# Minibinder design against a Bacillales tRNA methyltransferase

Target, a tRNA methyltransferase from Bacillales (possibly a single domain): MKIFENIINHKVSTITTEELLKYAKQFQISINQTQAKQIANYLRGKQVNIFQDSERSKIIKEIAKIAGPDTAREVNKLFMQFTK

Starting binder: DEEEETILEQFEEVAEVVEKVEDNPEDASYEYLRMIAIVLDFLADDLERRIAANLNDDEDDEDVAELRRIIRMLKRQLRRIYYILDHHRHHHQ

Co-folded model of the target and the binder:
């Protein structure tokens, strides 16, 4: 659904460190405050479309660099649930 | 404010989705209901941030009251979706 995609992409592009920590806890994804700050800084302002495979893969690769491959795998599972 | 107007338009569209789901809750999949809940949560967070920013700018109390009313409507819709999800999860267990 296009409206859901727009809202999700907007949140990813504007996410704050505090929001990222809250959602990580809600989804049981292991991210500490330093990692959350680095990830949020990477995402903010990029106008990313996580529903495009190549754009999503770039984000997951960066998350793996910041927080490790296991955390990146959990985030990828979450993103894939949004895409169906 | 263009961002605020966009959020309000998105709220109206999602409210229509929630209304359709409430009419036939068994027709919505568990994953679809979870998506609706996530989206409602995102919109509420966006509005909460806007209220926090506006309180520091001597904003009109009526403008803040309107945003707070919409947040209450979003949170009520969230409770309704969680209620449906809880009944849906019981059927899956």
């Amino acid at each position: 659904m296009k409206i859901f995609e727009n809202i999700i992409n907007h949140k990813v592009s504007t996410i704050t460190t505090e929001e990222l920590l809250k959602y990580a806890k809600q989804f049981q994804i292991s991210i500490n405050q330093t990692q959350a700050k680095q990830i949020a800084n990477y995402l903010r302002g990029k106008q990313v479309n996580i529903f495009q495979d190549s754009e999503r893969s770039k984000i997951i690769k960066e998350i793996a660099k910041i927080a490790g491959p296991d955390t990146a795998r959990e985030v990828n599972k979450l993103f894939m649930q949004f895409t169906k | 404010d263009e961002e605020e107007e966009t959020i309000l338009e998105q709220f109206e569209e999602v409210a229509e989705v929630v209304e359709k789901v409430e009419d036939n809750p068994e027709d919505a999949s568990y994953e679809y209901l979870r998506m609706i809940a996530i989206v409602l949560d995102f919109l509420a967070d966006d509005l909460e941030r806007r209220i926090a920013a506006n309180l520091n700018d001597d904003e009109d109390d009526e403008d803040v009251a309107e945003l707070r009313r919409i947040i209450r409507m979003l949170k009520r819709q969230l409770r309704r979706i969680y209620y449906i999800l809880d009944h849906h999860r019981h059927h899956h267990q």

All structures and binding outcomes here were computed, and none was measured.

## The central helix and its surroundings

The first mutant combined M35S and D45F on the binder's second helix. M35 had packed on target F4, I8 and F82, while D45 formed a salt bridge with target K22 and a hydrogen bond to Y23. The pair was predicted to reduce binding, so the starting design stayed. S35 lost I8, and F45 only packed against target E19, although binder D41 picked up K22. A smaller hydrophobic contact and the loss of D45's polar bonds could each have contributed.

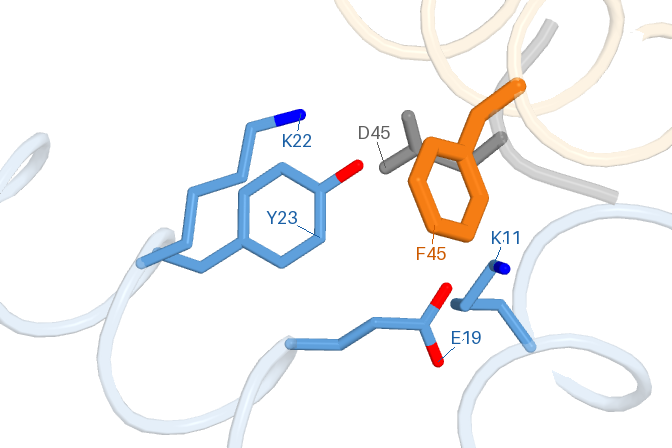
D45F near target K11, E19, K22 and Y23, with the old side chain gray, the new one orange and target residues blue. In every panel, a dashed line is a polar contact in that particular model; the text follows the consensus of the predictions, so the two can differ.

V39G and R49Q came next. V39 had packed on target F4 and I7, and R49 paired with target E19 while lying near the like-charged K11. This form was predicted to perform better than the start and became the best design so far. G39 only grazed the target, but binder V14 and V17 now reached F4, and E31 reached K84; a few first-helix contacts were lost. Q49 hydrogen-bonded to E19. Removing the valine may have let F4 settle between the helices, and neutral glutamine may have relieved repulsion from K11.

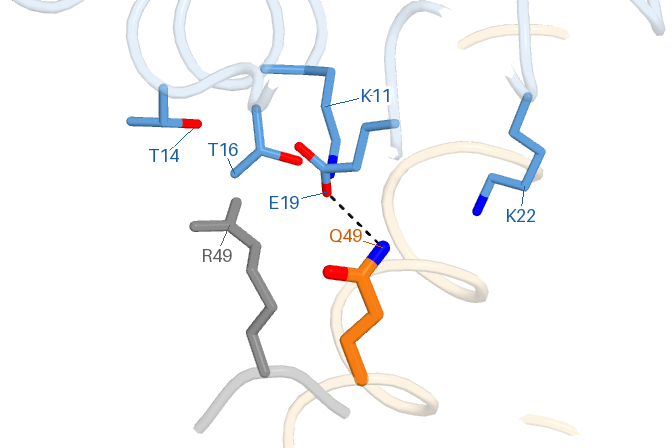
R49Q with target K11, T14, T16, E19 and K22.

M35K and D46S were tested on that design, where M35 lay against target F4 and F51 and D46 just brushed target K11. The modelled interaction lost much of its strength, and no reliable complex emerged. A charged lysine between aromatic rings seemed the likelier cause, given how little D46 touched at this stage.

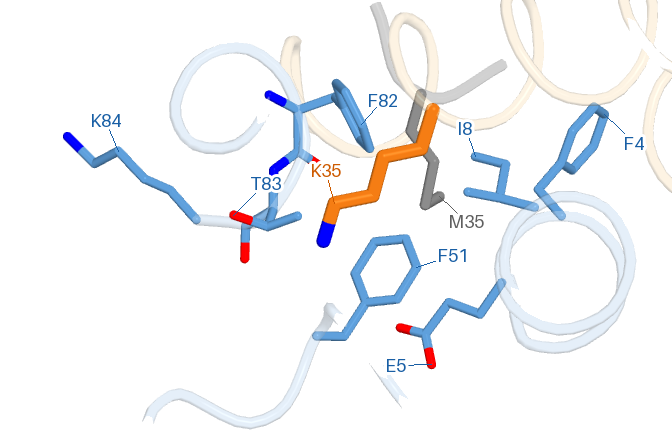
M35K overlaid on the earlier design's pose, near target F4, I8, F51 and F82.

The next mutant carried E3V, I7L, D41E and A65R. Of these binder residues, only D41 had a steady contact, a hydrogen bond to target Q26. The set boosted predicted binding, and all four mutations were carried forward. E41 kept the bond, the other three stayed out of steady contact, and binder D45 was no longer close to the like-charged target E19. That relief may have helped, but no single mutation could be credited.

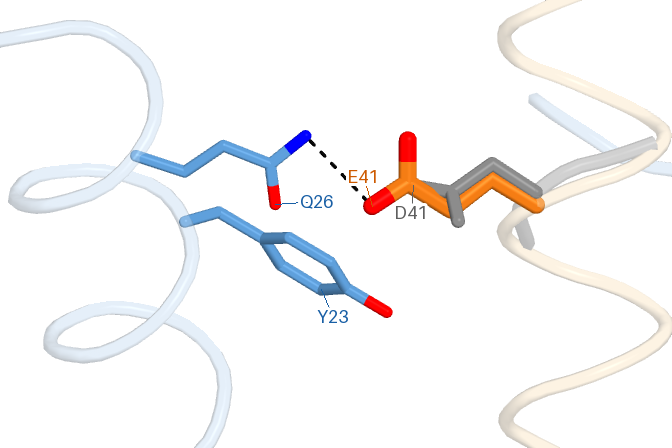
D41E with target Y23 and Q26.

T6R was then paired with F42V. T6 had no lasting target contact, whereas F42 packed on target I8, K11 and Y23. This form performed far worse in prediction than the best design so far and had no dependable binding pose. Valine was probably too short to bridge the surfaces that the phenyl ring had covered.

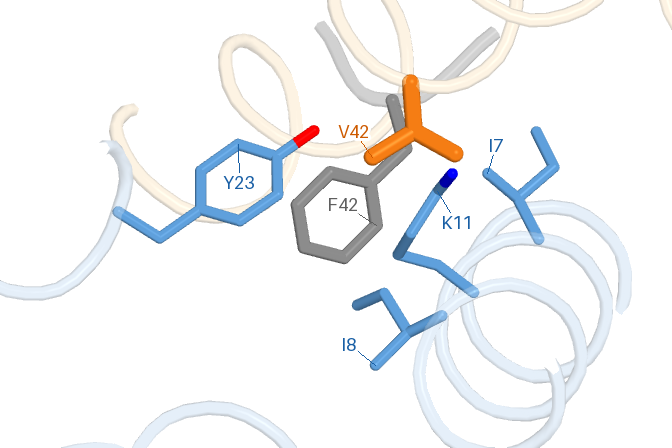
F42V among target I7, I8, K11 and Y23.

M35K returned alongside D86A. M35 now touched target F4, I8 and F51, while D86, on the third helix, had no steady partner. The computed interaction weakened sharply, and the binder could not be placed with confidence. A second such result with a different companion mutation strengthened the suspicion that lysine did not suit this hydrophobic site.

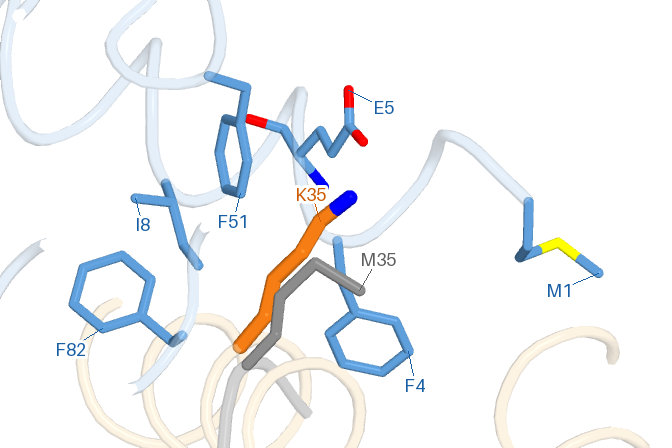
M35K overlaid on the earlier design's pose, near target M1, F4, I8, F51 and F82.

## Around target F4 and the neighboring polar surface

V14A and L40V shortened two binder side chains, one on each of the first two helices, that both packed on target F4. Together they were predicted to reduce binding greatly. A14 and V40 still touched F4, and binder R34 lost its contact with target F82. The smaller residues may have held the ring more loosely or weakened the packing between the binder's own helices.

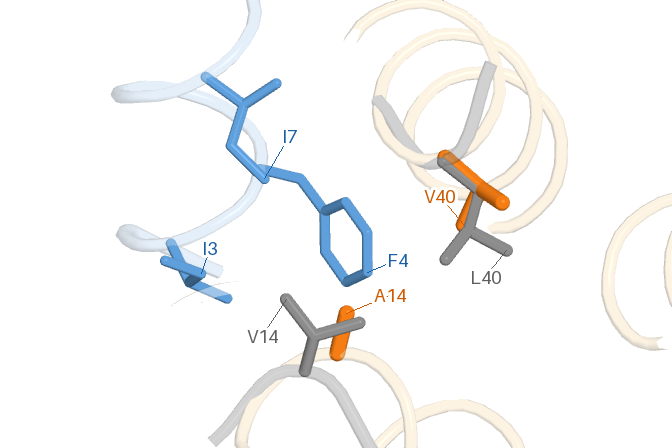
V14A and L40V with target I3, F4 and I7.

L40Q, L43Y, D46N and Q49A ran along the second helix. L40 had packed on target F4, L43 grazed I7, D46 formed a salt bridge with K11 near E19, and Q49 hydrogen-bonded to E19. The mutant was predicted to fare far worse than the best design so far, with no trustworthy pose. It put a polar group beside F4, added bulk near I7, and removed a charge and a hydrogen-bonding group, so several explanations were plausible.

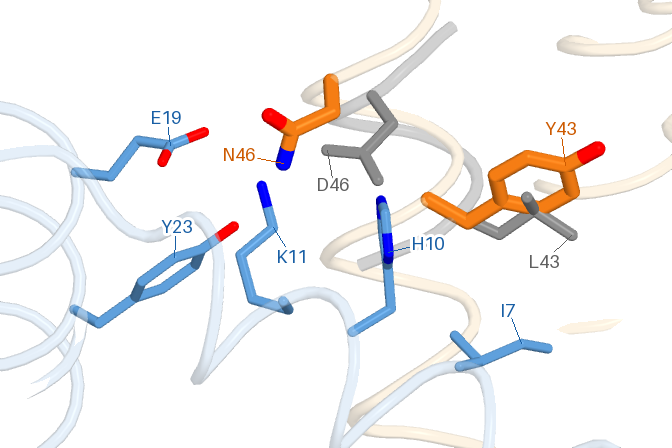
D46N and L43Y overlaid on the earlier design's pose, near target I7, H10, K11, E19 and Y23.

## Toward the target's C-terminus

Another mutant combined E31D, R34F, M35R and E41D. E31 had rested on target Q81 and K84, and R34 hydrogen-bonded to Q81 and packed on F82. M35 touched target F4, I8 and F51, and E41 bonded to Q26. The predicted interaction lost a great deal of strength, and its geometry was uncertain. Arginine at 35 plausibly posed the same problem as lysine, although the shorter acids and the loss of R34 could also have mattered.

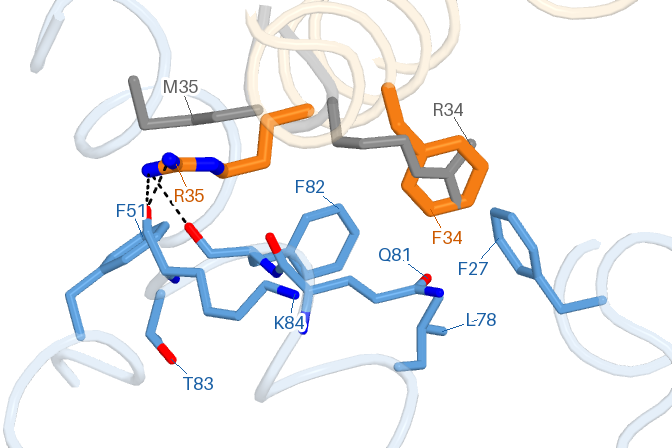
M35R and R34F near target F27, F51, Q81, F82 and K84.

Y30R and M73V changed residues on the second and third helices, neither in steady contact with the target. In this binder they boosted predicted binding, giving a new best design so far. Neither new side chain gained a steady contact, and binder R34 exchanged its hydrogen bond to target Q81 for packing against it. The contacts did not explain the gain.

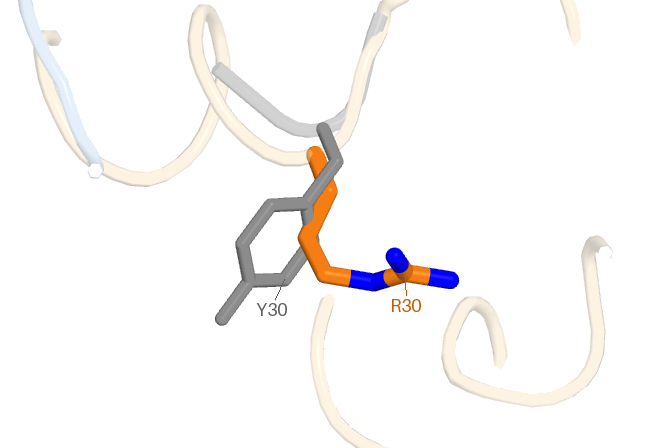
Y30R, with no target residue close enough to be drawn.

E31L and M35K were made on this new background, where E31 packed on target Q81 and K84, and M35 on F4 and F51. The form was computed to perform far worse, and no convincing complex was found. Lysine at 35 was again suspect, and leucine may also have been a poor match for two polar neighbors.

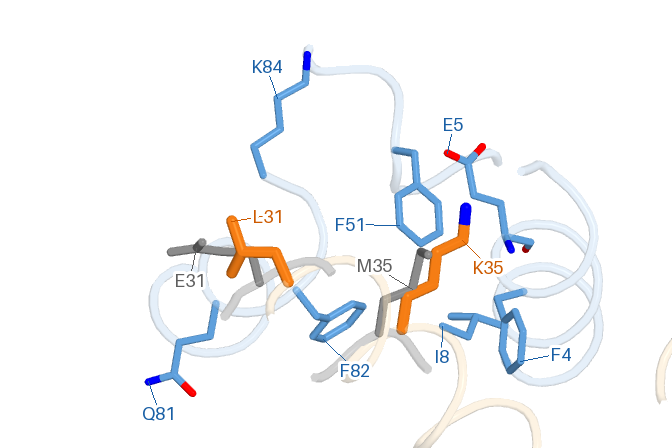
M35K and E31L overlaid on the earlier design's pose, near target F4, F51, Q81, F82 and K84.

T6R was next combined with M35K, replacing a threonine without steady contacts and the methionine against target F4 and F51. The modelled interaction was much weaker, though this time a pose was available. R6 made no steady contact. K35 left F51, packed on target M1, F4 and F82, and hydrogen-bonded to the backbone of K84. The lysine appeared to turn toward a polar partner, and the new bond apparently did not make up for methionine's fit.

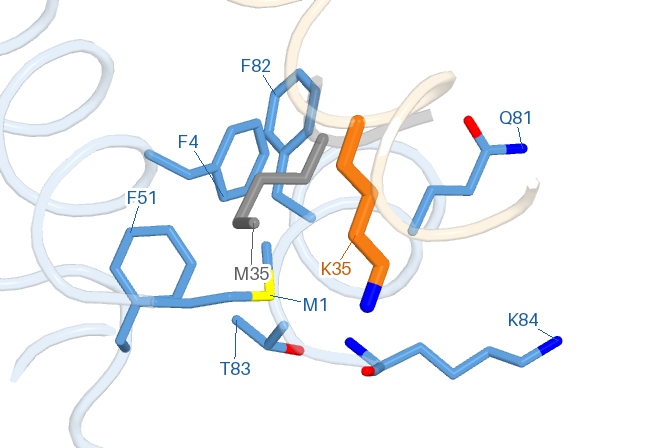
M35K with target M1, F4, F51, F82 and K84.

## Across both contact helices

E13D, R34L, L40V and D46G spanned the interface. E13 had packed on target I3, R34 on Q81 and F82, and L40 on F4, while D46 paired with K11. These mutations were predicted to cut binding severely and left the pose unresolved. Each shortened a contacting side chain, and glycine could also have destabilized the helix, so the loss may have been cumulative.

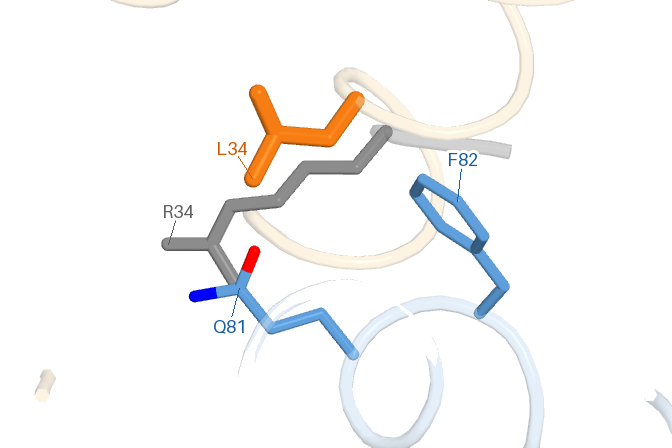
R34L with target Q81 and F82.

Q10F, E31L, R34K and M35K followed. Q10 had touched target I3, E31 touched Q81 and K84, R34 touched Q81 and F82, and M35 touched F4 and F51. The mutant was expected to perform far below the best design so far and had no reliable placement. Because it contained M35K, it revealed little about the other three mutations.

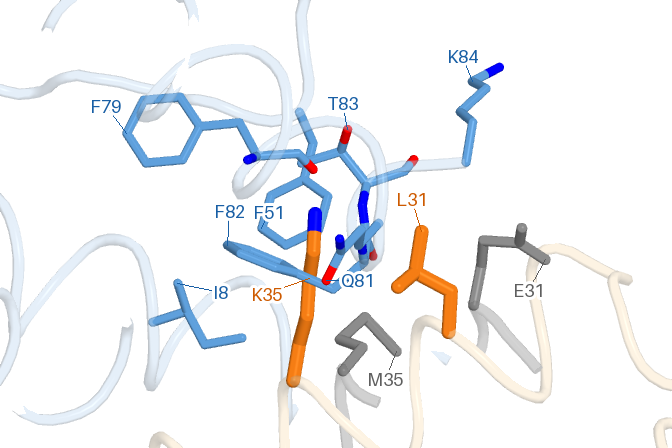
M35K and E31L overlaid on the earlier design's pose, near target I8, F51, Q81, F82 and K84.

V14Q and D46S altered the valine on target F4 and the aspartate paired with target K11. The predicted interaction weakened greatly, with no well-defined pose. Glutamine brought a polar amide to a hydrophobic contact, and serine could not form a salt bridge. Either change might have accounted for the loss.

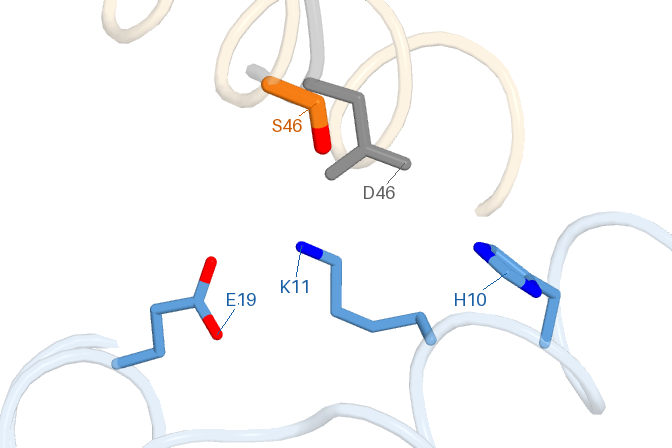
D46S overlaid on the earlier design's pose, near target H10, K11 and E19.

T6R and E9S changed two first-helix residues without steady target contacts. They left predicted binding about the same and were not carried forward. R6 only skimmed target H10, and S9 found no steady partner. Unless E9S had masked a cost, T6R was tolerated, which pointed to F42V and M35K as the causes of the losses in its earlier pairings.

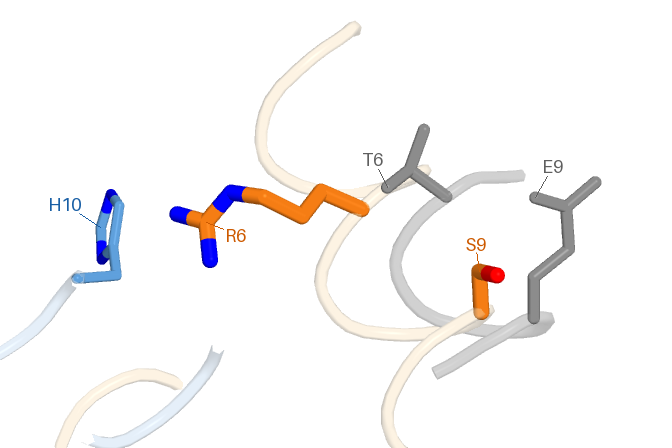
T6R and E9S near target H10.

I38L was paired with D46S. I38 had packed on target I8, F27 and F82, and D46 held the salt bridge to K11. This form was predicted to perform far worse than the best design so far. L38 kept all three partners, but S46 hardly reached K11, and binder R34 lost target Q81. The missing salt bridge was the clearest explanation, though leucine's different shape may also have counted.

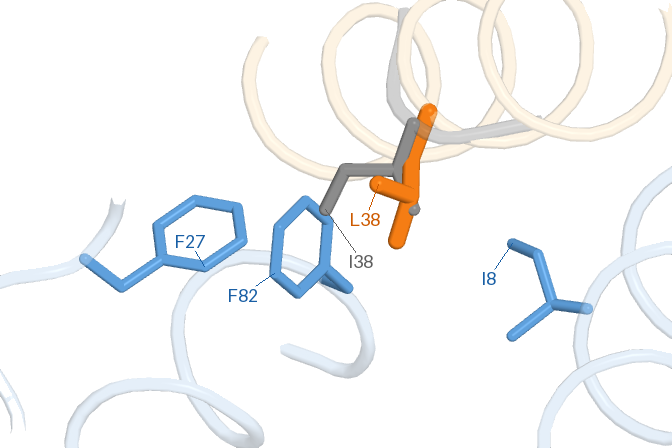
I38L with target I8, F27 and F82.

R34Q and F42V replaced the arginine on target Q81 and F82 and the phenylalanine on target I8, K11 and Y23. The computed interaction lost much of its strength. Q34 barely reached its partners, V42 touched I7 and K11 but neither I8 nor Y23, and binder L40 lost target F4. This supported the inference that position 42 needed a large side chain, although R34Q may have shared the cost.

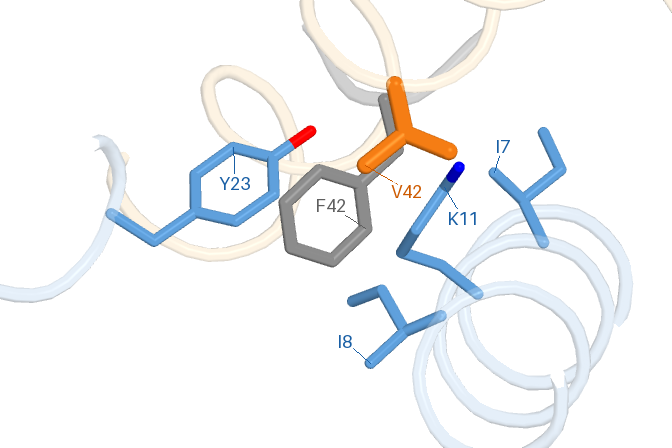
F42V with target I7, I8, K11 and Y23.

## What the target wants

The best design overall came from the Y30R and M73V mutant, which also carried V39G, R49Q, E3V, I7L, D41E and A65R. It was predicted to bind far better than the start, with a confidently modelled interface.

Final binder: DEVEETLLEQFEEVAEVVEKVEDNPEDASREYLRMIAIGLEFLADDLEQRIAANLNDDEDDEDVRELRRIIRVLKRQLRRIYYILDHHRHHHQ

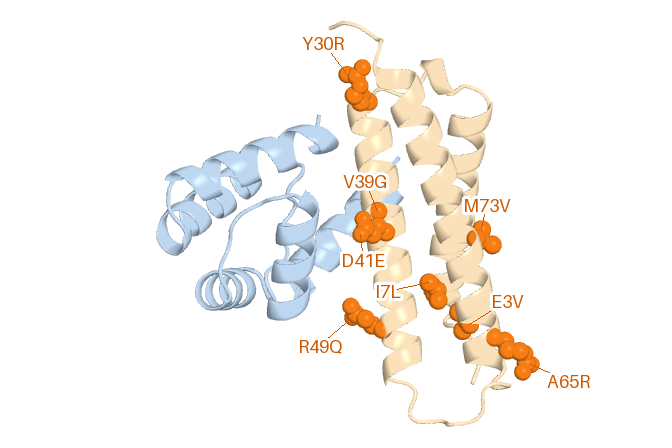
The final complex, with the target pale blue, the binder pale orange and side chains that differ from the start as orange spheres.

The predictions favored a hydrophobic center built around target F4, contacted by binder V14, V17, M35, I36 and L40. Binder I38 covered target I8, F27 and F82, L43 met I7, and the large ring of F42 spanned I8, K11 and Y23. More bulk was not always preferred, since glycine at 39 accompanied new packing on F4.

Around that center, the predictions favored acids at binder 45 and 46 to meet target K22 and K11, E41 to hydrogen-bond with target Q26, and neutral Q49 to bond with target E19. The long side chains of binder E31 and R34 lay along target Q81, F82 and K84.

The clearest thing to avoid was a positive charge at binder position 35. Predicted binding also fell in every mutant that shrank F42, removed the acid at 46, replaced R34, or made V14 or L40 smaller or polar. Because mutations always came in groups, these preferences remained inferences, strongest where the same result recurred with different partners.